The target is a YecA family protein from Comamonas.

Target sequence: MSTTLEQLFSQFTNAAQAARDQQDKWLIIDPVYEHLETLQDAALEQVLPHILTLIETYPELDYGGPGPFGSLIEEHPMAAYTPALLASLERQPSVQVMGWLDRTMRVDEDFQRGDPNPVGAAEFAAVLRKIVDSPLASDECKEFAQISLKELK

Starting nanobody, numbered sequentially along the chain: DVQLVESGGGLVQPGGSLRLSCAASGFTFSDYAMSWFRQAPGKEREFIGAITKRTLRTYYADSEKGRFTISRDNSKNTLYLQMNSLRPEDTAVYYCAAAKQIPGDKLKYYKYWGQGTLVTVSS

A model of the two together, with the target as the first chain:
């Protein structure tokens, strides 16, 4: 399990570097799609740290929208992933992870009752305020954070 | 035999509403994410949006946000597209498509496609 994931994410890390260097997001997005069944077969608690480490290493990349990682994560209950997303933003802000977490704040009450989110709007807003001033955040991250803060209640 | 069959298309006046259905057979519907596309004459096939297989999370193209709603009923093996405030620019053939994970607008990753249903928005 971990050796296969480690090898696969080593390949994804090389692909992400190529995607950044050549300004071609498909260089990372295509290989992830090609290995989706392997990722889907792994337990989320095993694969999610690898996904977040990859994004934290190349936080400026577009991994797709919804993308293979986003759609994989969102097939799980919010409680299984939103705390890890928040922790990732504290380590290294990224538009990709902010966007995933922001989406969890926009569900209606009926959806919320069926899929409770342990990360609330106030907790997300606190992290967004840190991102606005973070030396680790790109201008794009800071702009996204400001817009997301304005739209939170 | 795998089939995706769209229905509910037709002629509608501007400002009207239409609900499309996509009936699935021949595969385990709840194991697939589903997407809607459209293709106007002479244009490329355009991603409208998608829905996850079990958690029912939705994704929409930026241009279509707010007017269209995607839903599914796994007990009936059916995908839906609710279209409101229709405009002549929405005239197109509408397709449903299935993939294990949502590929967005990357057509090559969709395993199954419907044959399409025509929507015409005209006064």
């Amino acid at each position: 399990m971990s050796t296969t994931l480690e090898q696969l994410f080593s390949q994804f890390t090389n692909a992400a570097q190529a995607a950044r260097d050549q300004q071609d997001k498909w260089l990372i997005i295509d290989p992830v799609y090609e290995h989706l069944e392997t990722l889907q077969d792994a337990a989320l608690e095993q694969v999610l740290p690898h996904i977040l480490t990859l994004i934290e290493t190349y936080p400026e990349l577009d991994y797709g929208g919804p993308g293979p990682f986003g759609s994989l994560i969102e097939e799980h209950p919010m409680a299984a992933y939103t705390p890890a997303l928040l922790a990732s933003l504290e380590r290294q802000p990224s538009v990709q992870v902010m966007g995933w977490l922001d989406r969890t704040m926009r569900v209606d009450e009926d959806f919320q009752r069926g899929d409770p989110n342990p990360v609330g709007a106030a907790e997300f807003a606190a992290v967004l305020r840190k991102i606005v001033d973070s030396p680790l955040a790109s201008d794009e991250c800071k702009e996204f954070a400001q817009i997301s803060l304005k739209e939170l209640k | 035999d795998v089939q995706l069959v769209e229905s509910g298309g037709g002629l509608v006046q501007p400002g009207g509403s239409l609900r499309l259905s996509c009936a699935a057979s021949g595969f385990t519907f709840s194991d697939y994410a589903m997407s809607w596309f459209r293709q106007a004459p002479g244009k490329e096939r355009e991603f409208i949006g998608a829905i996850t297989k079990r958690t029912l999370r939705t994704y929409y193209a930026d241009s279509e946000k707010g007017r269209f709603t995607i839903s599914r009923d796994n007990s009936k093996n059916t995908l839906y597209l609710q279209m409101n405030s229709l405009r002549p620019e929405d005239t197109a053939v509408y397709y449903c498509a299935a993939a294990k994970q949502i590929p967005g607008d990357k057509l090559k990753y969709y395993k199954y496609w419907g044959q399409g249903t025509l929507v015409t928005v005209s006064s």

The structures and binding effects described here were predicted by computation, and none was measured.

The first design put proline in place of Gly104, in the binder's CDR3, and predicted binding was essentially unchanged. Glycine had made no consistent contact with the target, whereas proline rested against target Pro66. That added contact brought no clear benefit, and the starting nanobody remained the current lead.

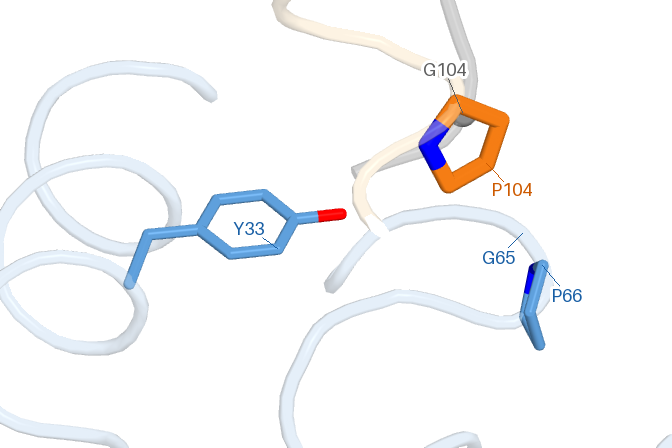
Proline (orange) in place of binder Gly104 (gray), with target Tyr33, Gly65 and Pro66 in blue. Dashes in these pictures mark polar contacts in a single prediction; some don't hold up in repeat predictions, and the text doesn't count them.

With alanine in place of the neighboring Pro103, predicted binding was improved. Proline had only grazed target Tyr33, while alanine settled against it, although binder Thr55 lost its packing with target Glu74. Removing the proline ring may have let CDR3 fit the tyrosine more closely. This design became the current lead.

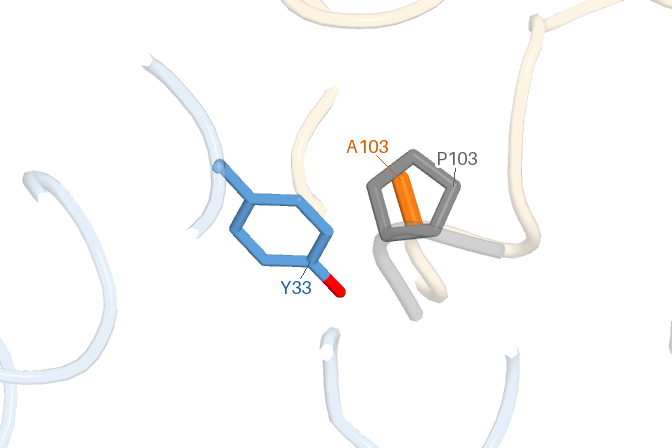
Alanine in place of binder Pro103, beside target Tyr33.

Threonine in place of Lys53, in CDR2, was predicted to destabilize the complex severely. Lysine had lain against target Glu75 and hydrogen-bonded to it through the binder's backbone. Threonine could in principle keep a backbone bond, so the loss may reflect its shorter, branched shape or its lack of a positive charge near the glutamate. The variant could not be placed reliably on the target, leaving the cause uncertain.

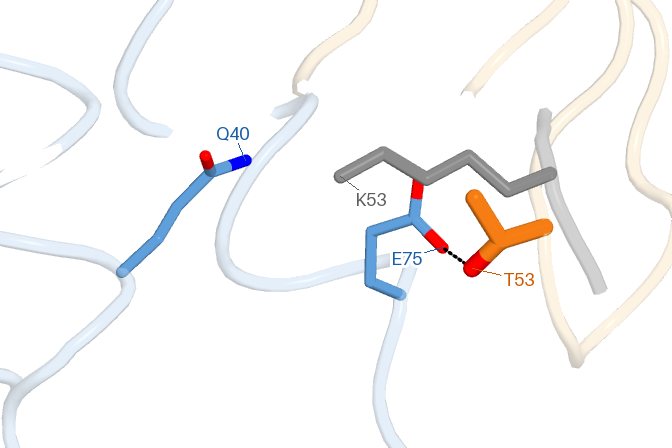
Threonine in place of binder Lys53, with target Gln40 and Glu75.

A design with isoleucine in place of Arg57, also in CDR2, was far inferior to the current lead by the score. Arginine had formed salt bridges with target Glu74 and Asp115, hydrogen-bonded to Tyr81, and touched Met78 and Phe111. Isoleucine cannot supply those polar interactions, which may have mattered in this background, but there was no dependable model of the complex to confirm it. Arg57 was kept.

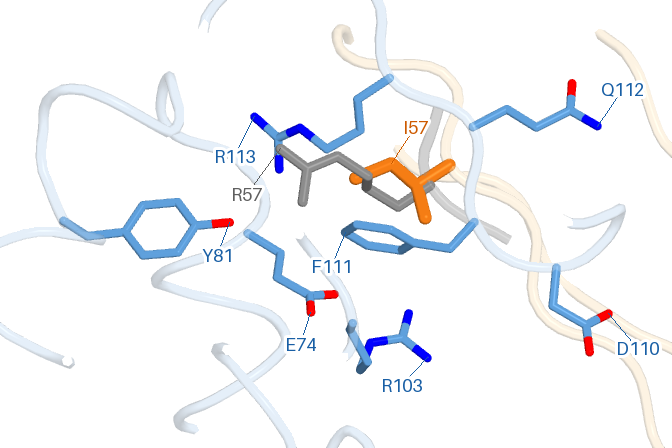
Isoleucine in place of binder Arg57, with target residues including Glu74, Tyr81, Arg103 and Phe111.

Asparagine in place of Ile102, in CDR3, greatly reduced predicted binding. In the current lead, isoleucine's steady contact was a backbone hydrogen bond to target Tyr33, which does not explain so strong a dependence on the side chain. Its nonpolar bulk may have helped shape the loop, but the variant yielded no trustworthy binding arrangement to inspect.

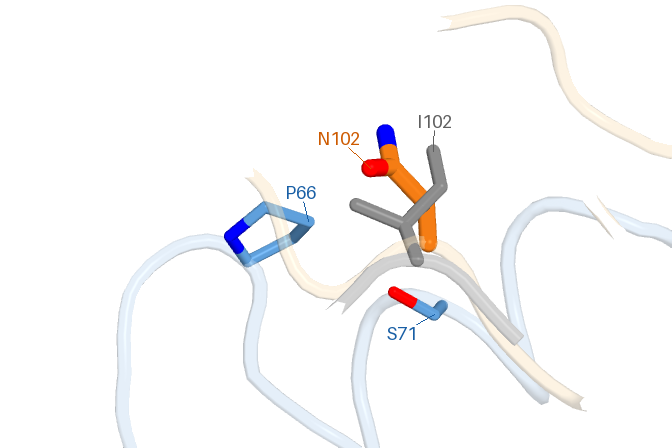
Asparagine in place of binder Ile102, with target Pro66 and Ser71.

Arginine in place of Lys106, further along CDR3, was predicted to boost binding substantially. Lysine had leaned on target Trp26, and arginine kept that contact while adding a salt bridge to target Asp30. Its flat, charged guanidinium group is well suited to a site offering both an aromatic ring and a carboxylate. Binder Lys108 also gained a salt bridge to Asp30, and binder Thr55 recovered its packing with target Glu74. The current lead now carried Ala103 and Arg106.

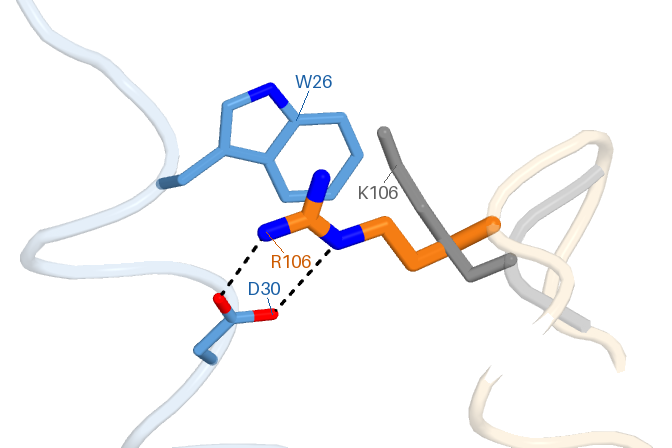
Arginine in place of binder Lys106, with target Trp26 and Asp30.

Isoleucine in place of Arg57 was then tried on this new background, and predicted binding was about unchanged. Isoleucine still touched target Glu74 and Phe111. It gave up the salt bridge to Glu74 and the hydrogen bond to target Tyr81, but also removed a positive charge from the vicinity of target Arg103. The binder shifted: its Lys53 and Arg54 let go of target Glu75, while its Phe47 reached target Pro66, and its Thr55 and Gln101 hydrogen-bonded to target Glu75 and Gln40, respectively. These exchanges may have balanced out, and the contrast with the earlier attempt suggests that the need for Arg57 depended on the rest of the binder. The edit was not carried forward.

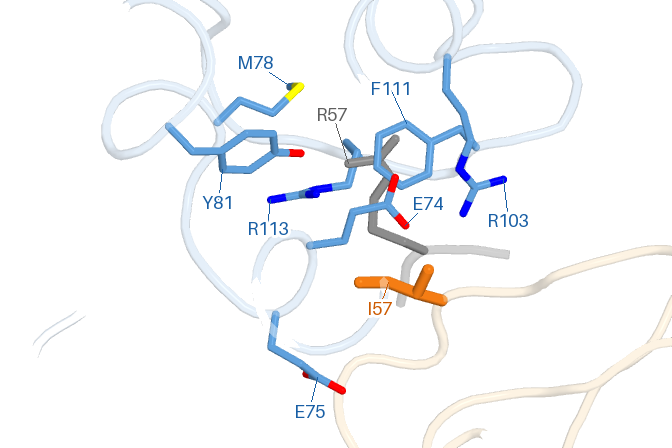
Isoleucine in place of binder Arg57, with target residues including Glu74, Glu75, Tyr81, Arg103 and Phe111.

Asparagine in place of Arg54, in CDR2, left the design roughly level with the current lead by the score. Both residues hydrogen-bonded to target Glu75 through their backbone, which probably explains why the side chain mattered little. Arg54 stayed.

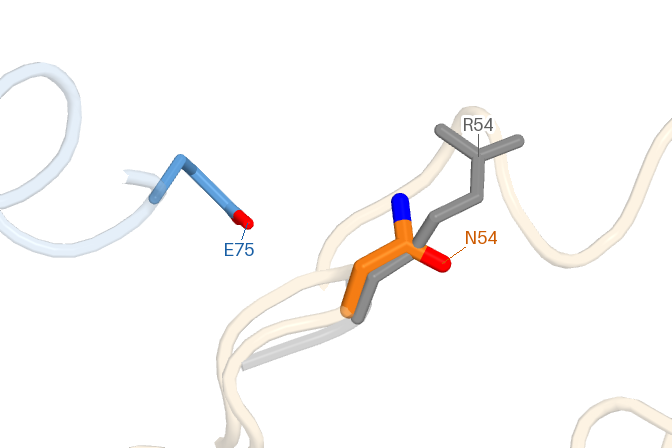
Asparagine in place of binder Arg54, beside target Glu75.

Phenylalanine in place of Thr52, in the same loop, was predicted to stabilize the complex. Threonine had touched only target Glu75, whereas the ring spread across Ser71, Glu74 and Glu75 on the target helix. New hydrogen bonds linked binder Thr55 to target Glu75, binder Gln101 to target Gln40, and the backbone of binder Ile102 to target Ser71, although Thr55 and Gln101 lost some packing. Broader coverage of the helix plausibly helped seat both loops. This design became the current lead.

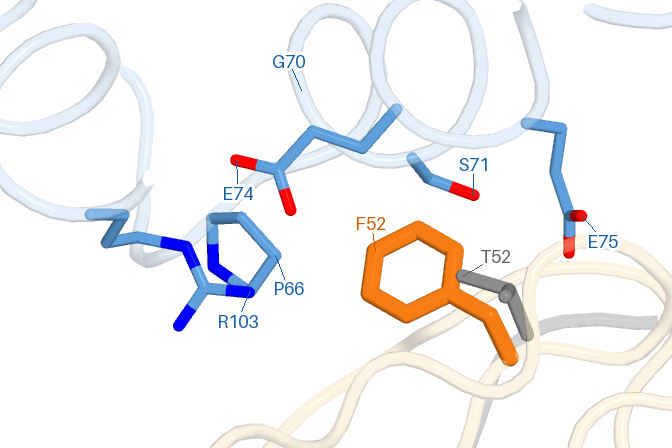
Phenylalanine in place of binder Thr52, with target residues including Ser71, Glu74 and Glu75.

With glutamine in place of Phe52, predicted binding was reduced. Glutamine stayed against target Glu75 and hydrogen-bonded to the backbone of target Ser71, but did not reproduce the ring's wider packing. Binder Arg54 and Thr55 lost their hydrogen bonds to the target's Glu74 and Glu75 stretch, while binder Tyr59 gained one to Glu74. The new polar contacts apparently could not make up the difference, and Phe52 was retained.

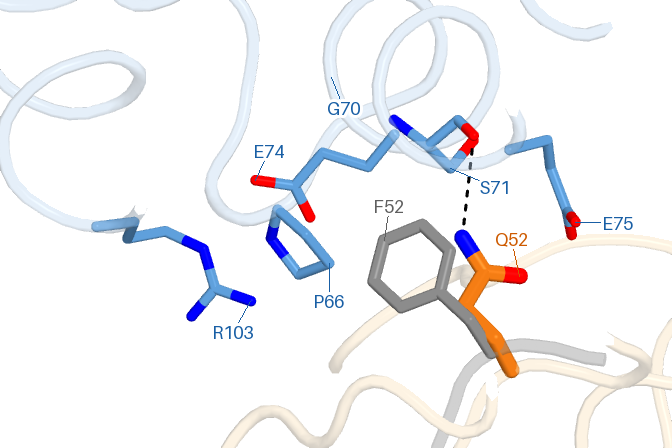
Glutamine in place of binder Phe52, with target residues including Gly70, Ser71, Glu74 and Glu75.

Methionine in place of Ala103, in CDR3, gave a design that was inferior by the score. Alanine only brushed target Tyr33 in the current lead, while methionine pressed against target Tyr33 and Leu36 and made a backbone hydrogen bond to the tyrosine. Binder Lys108 and Tyr109 also gained contacts with target Asp30 and Glu34, respectively. However, the hydrogen bonds from binder Gln101 to target Ser71 and from binder Ile102 to target Tyr33 disappeared. The larger side chain may have made room for itself at its neighbors' expense, and Ala103 stayed.

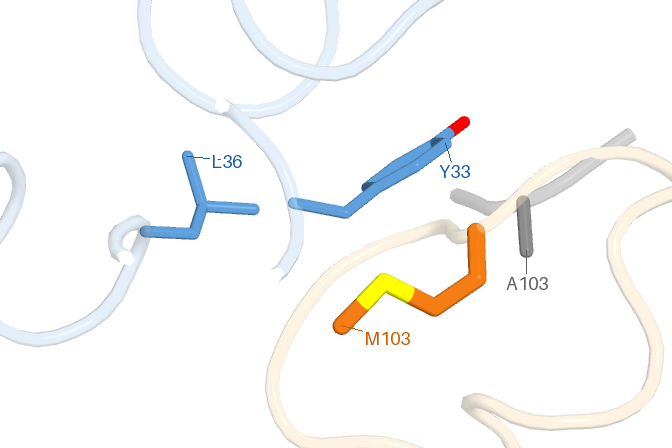
Methionine in place of binder Ala103, with target Tyr33 and Leu36.

Tyrosine in place of Arg106 was predicted to diminish binding. The ring kept contact with target Trp26 and reached Tyr33, but this position's salt bridge to target Asp30 was gone. Binder Lys108 paired with Asp30 instead, while binder Gln101 and Ile102 lost their hydrogen bonds to target Ser71. Extra aromatic contact seemed a poor exchange for these interactions.

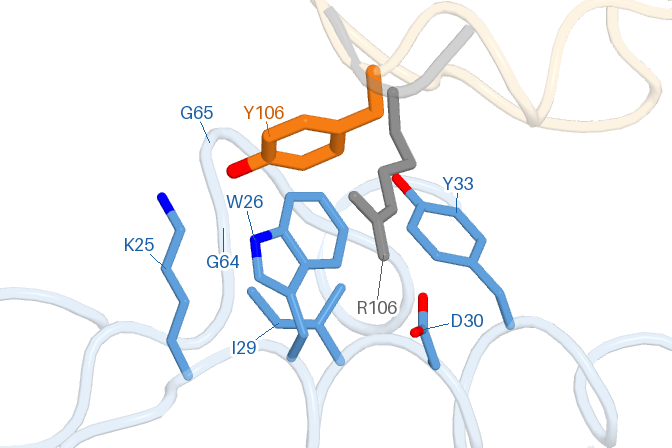
Tyrosine in place of binder Arg106, with target residues including Trp26, Asp30 and Tyr33.

Phenylalanine in place of Arg106 reduced predicted binding sharply. It covered more of the target, touching Trp26, Ile29, Tyr33 and Gly64, yet it too forfeited arginine's salt bridge and the loop's hydrogen bonds to target Ser71, with binder Lys108 again pairing with Asp30. A wholly nonpolar ring may suit this acidic neighborhood even less than tyrosine, though the contacts did not clearly explain the larger penalty. The current lead kept Arg106.

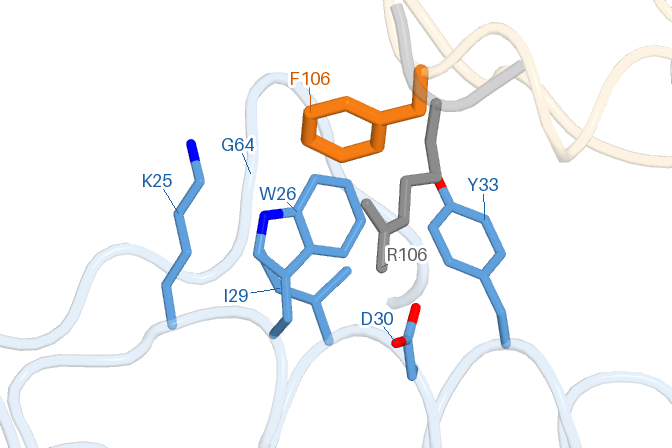
Phenylalanine in place of binder Arg106, with target residues including Trp26, Ile29, Asp30 and Tyr33.

Threonine in place of Gln101, in CDR3, made little difference to predicted binding. Glutamine had lain against target Leu36 and Gln40 and hydrogen-bonded to Gln40 and Ser71. The shorter threonine dropped those bonds and nestled against target Tyr33 and Leu36, which may have compensated. The edit was not adopted.

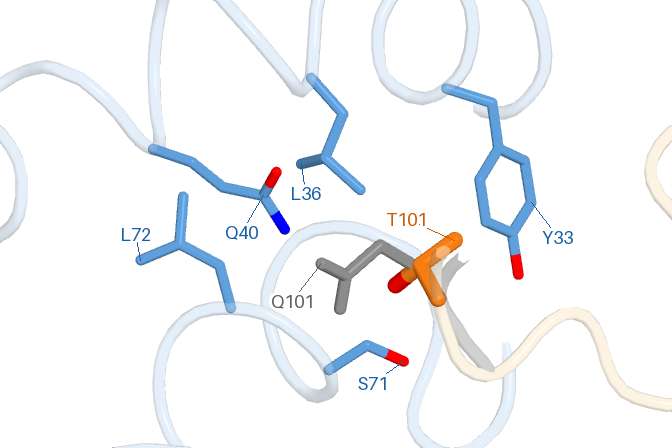
Threonine in place of binder Gln101, with target Tyr33, Leu36, Gln40, Ser71 and Leu72.

Tyrosine in place of Thr55, in CDR2, was predicted to destabilize the complex. Threonine had hydrogen-bonded to the backbone of target Glu74 and, through its own backbone, to Glu75. Tyrosine traded these bonds for packing across target Glu75, His76, Pro77 and Phe111. Binder Arg57 also lost its salt bridge to Glu74 and bonded to the target backbone instead. The bulky ring probably disturbed a polar network that the compact threonine supported, and Thr55 was kept.

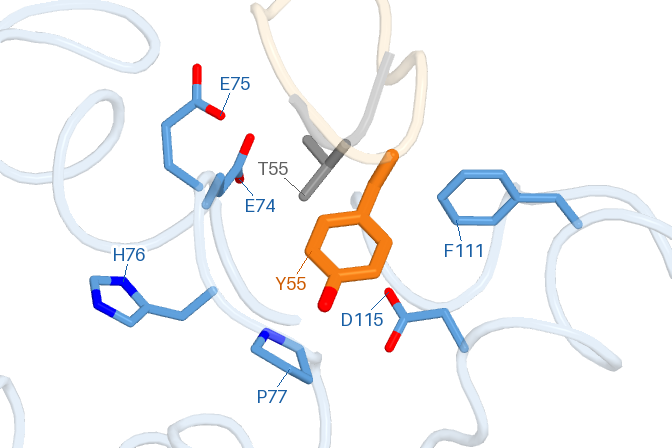
Tyrosine in place of binder Thr55, with target residues including Glu74, Glu75, His76, Pro77 and Phe111.

The best design overall carried phenylalanine in place of Thr52, alanine in place of Pro103 and arginine in place of Lys106. It was far superior to the starting nanobody by the score, and its interface was modelled with confidence.

Final sequence: DVQLVESGGGLVQPGGSLRLSCAASGFTFSDYAMSWFRQAPGKEREFIGAIFKRTLRTYYADSEKGRFTISRDNSKNTLYLQMNSLRPEDTAVYYCAAAKQIAGDRLKYYKYWGQGTLVTVSS

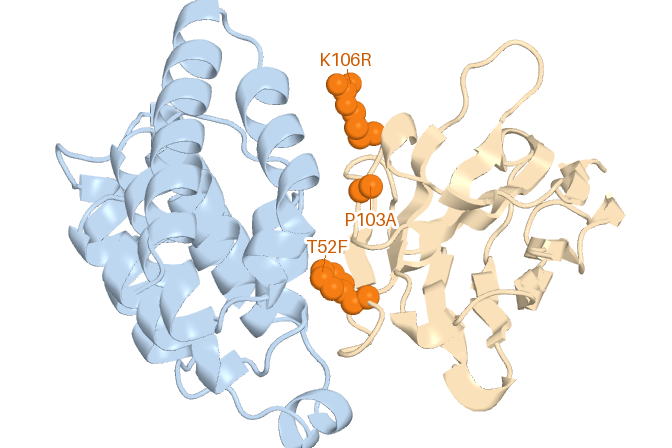
The final complex, with the target in pale blue, the binder in pale orange, and binder Phe52, Ala103 and Arg106 as orange spheres.

The predictions favored a binder that held the target's Ser71 to Glu75 stretch with CDR2 and its Trp26, Asp30 and Tyr33 surface with CDR3. In CDR2, that meant an aromatic ring at position 52 to cover the helix, lysine at 53 beside target Glu75, and a compact hydrogen-bonding threonine at 55. Arginine was the safer choice at 57, since isoleucine was tolerated in only one of two backgrounds. In CDR3, the preferences were nonpolar isoleucine at 102, a small alanine at 103, and arginine at 106 to engage target Trp26 and Asp30 together. Binder positions 54, 101 and 104 each tolerated the one alternative tried.

The edits to avoid, by these predictions, were threonine at 53, polar amides at 52 or 102, methionine at 103, and aromatic rings at 55 or 106. Added packing tended to be favored when the surrounding hydrogen bonds and salt bridges survived, and disfavored when it displaced them.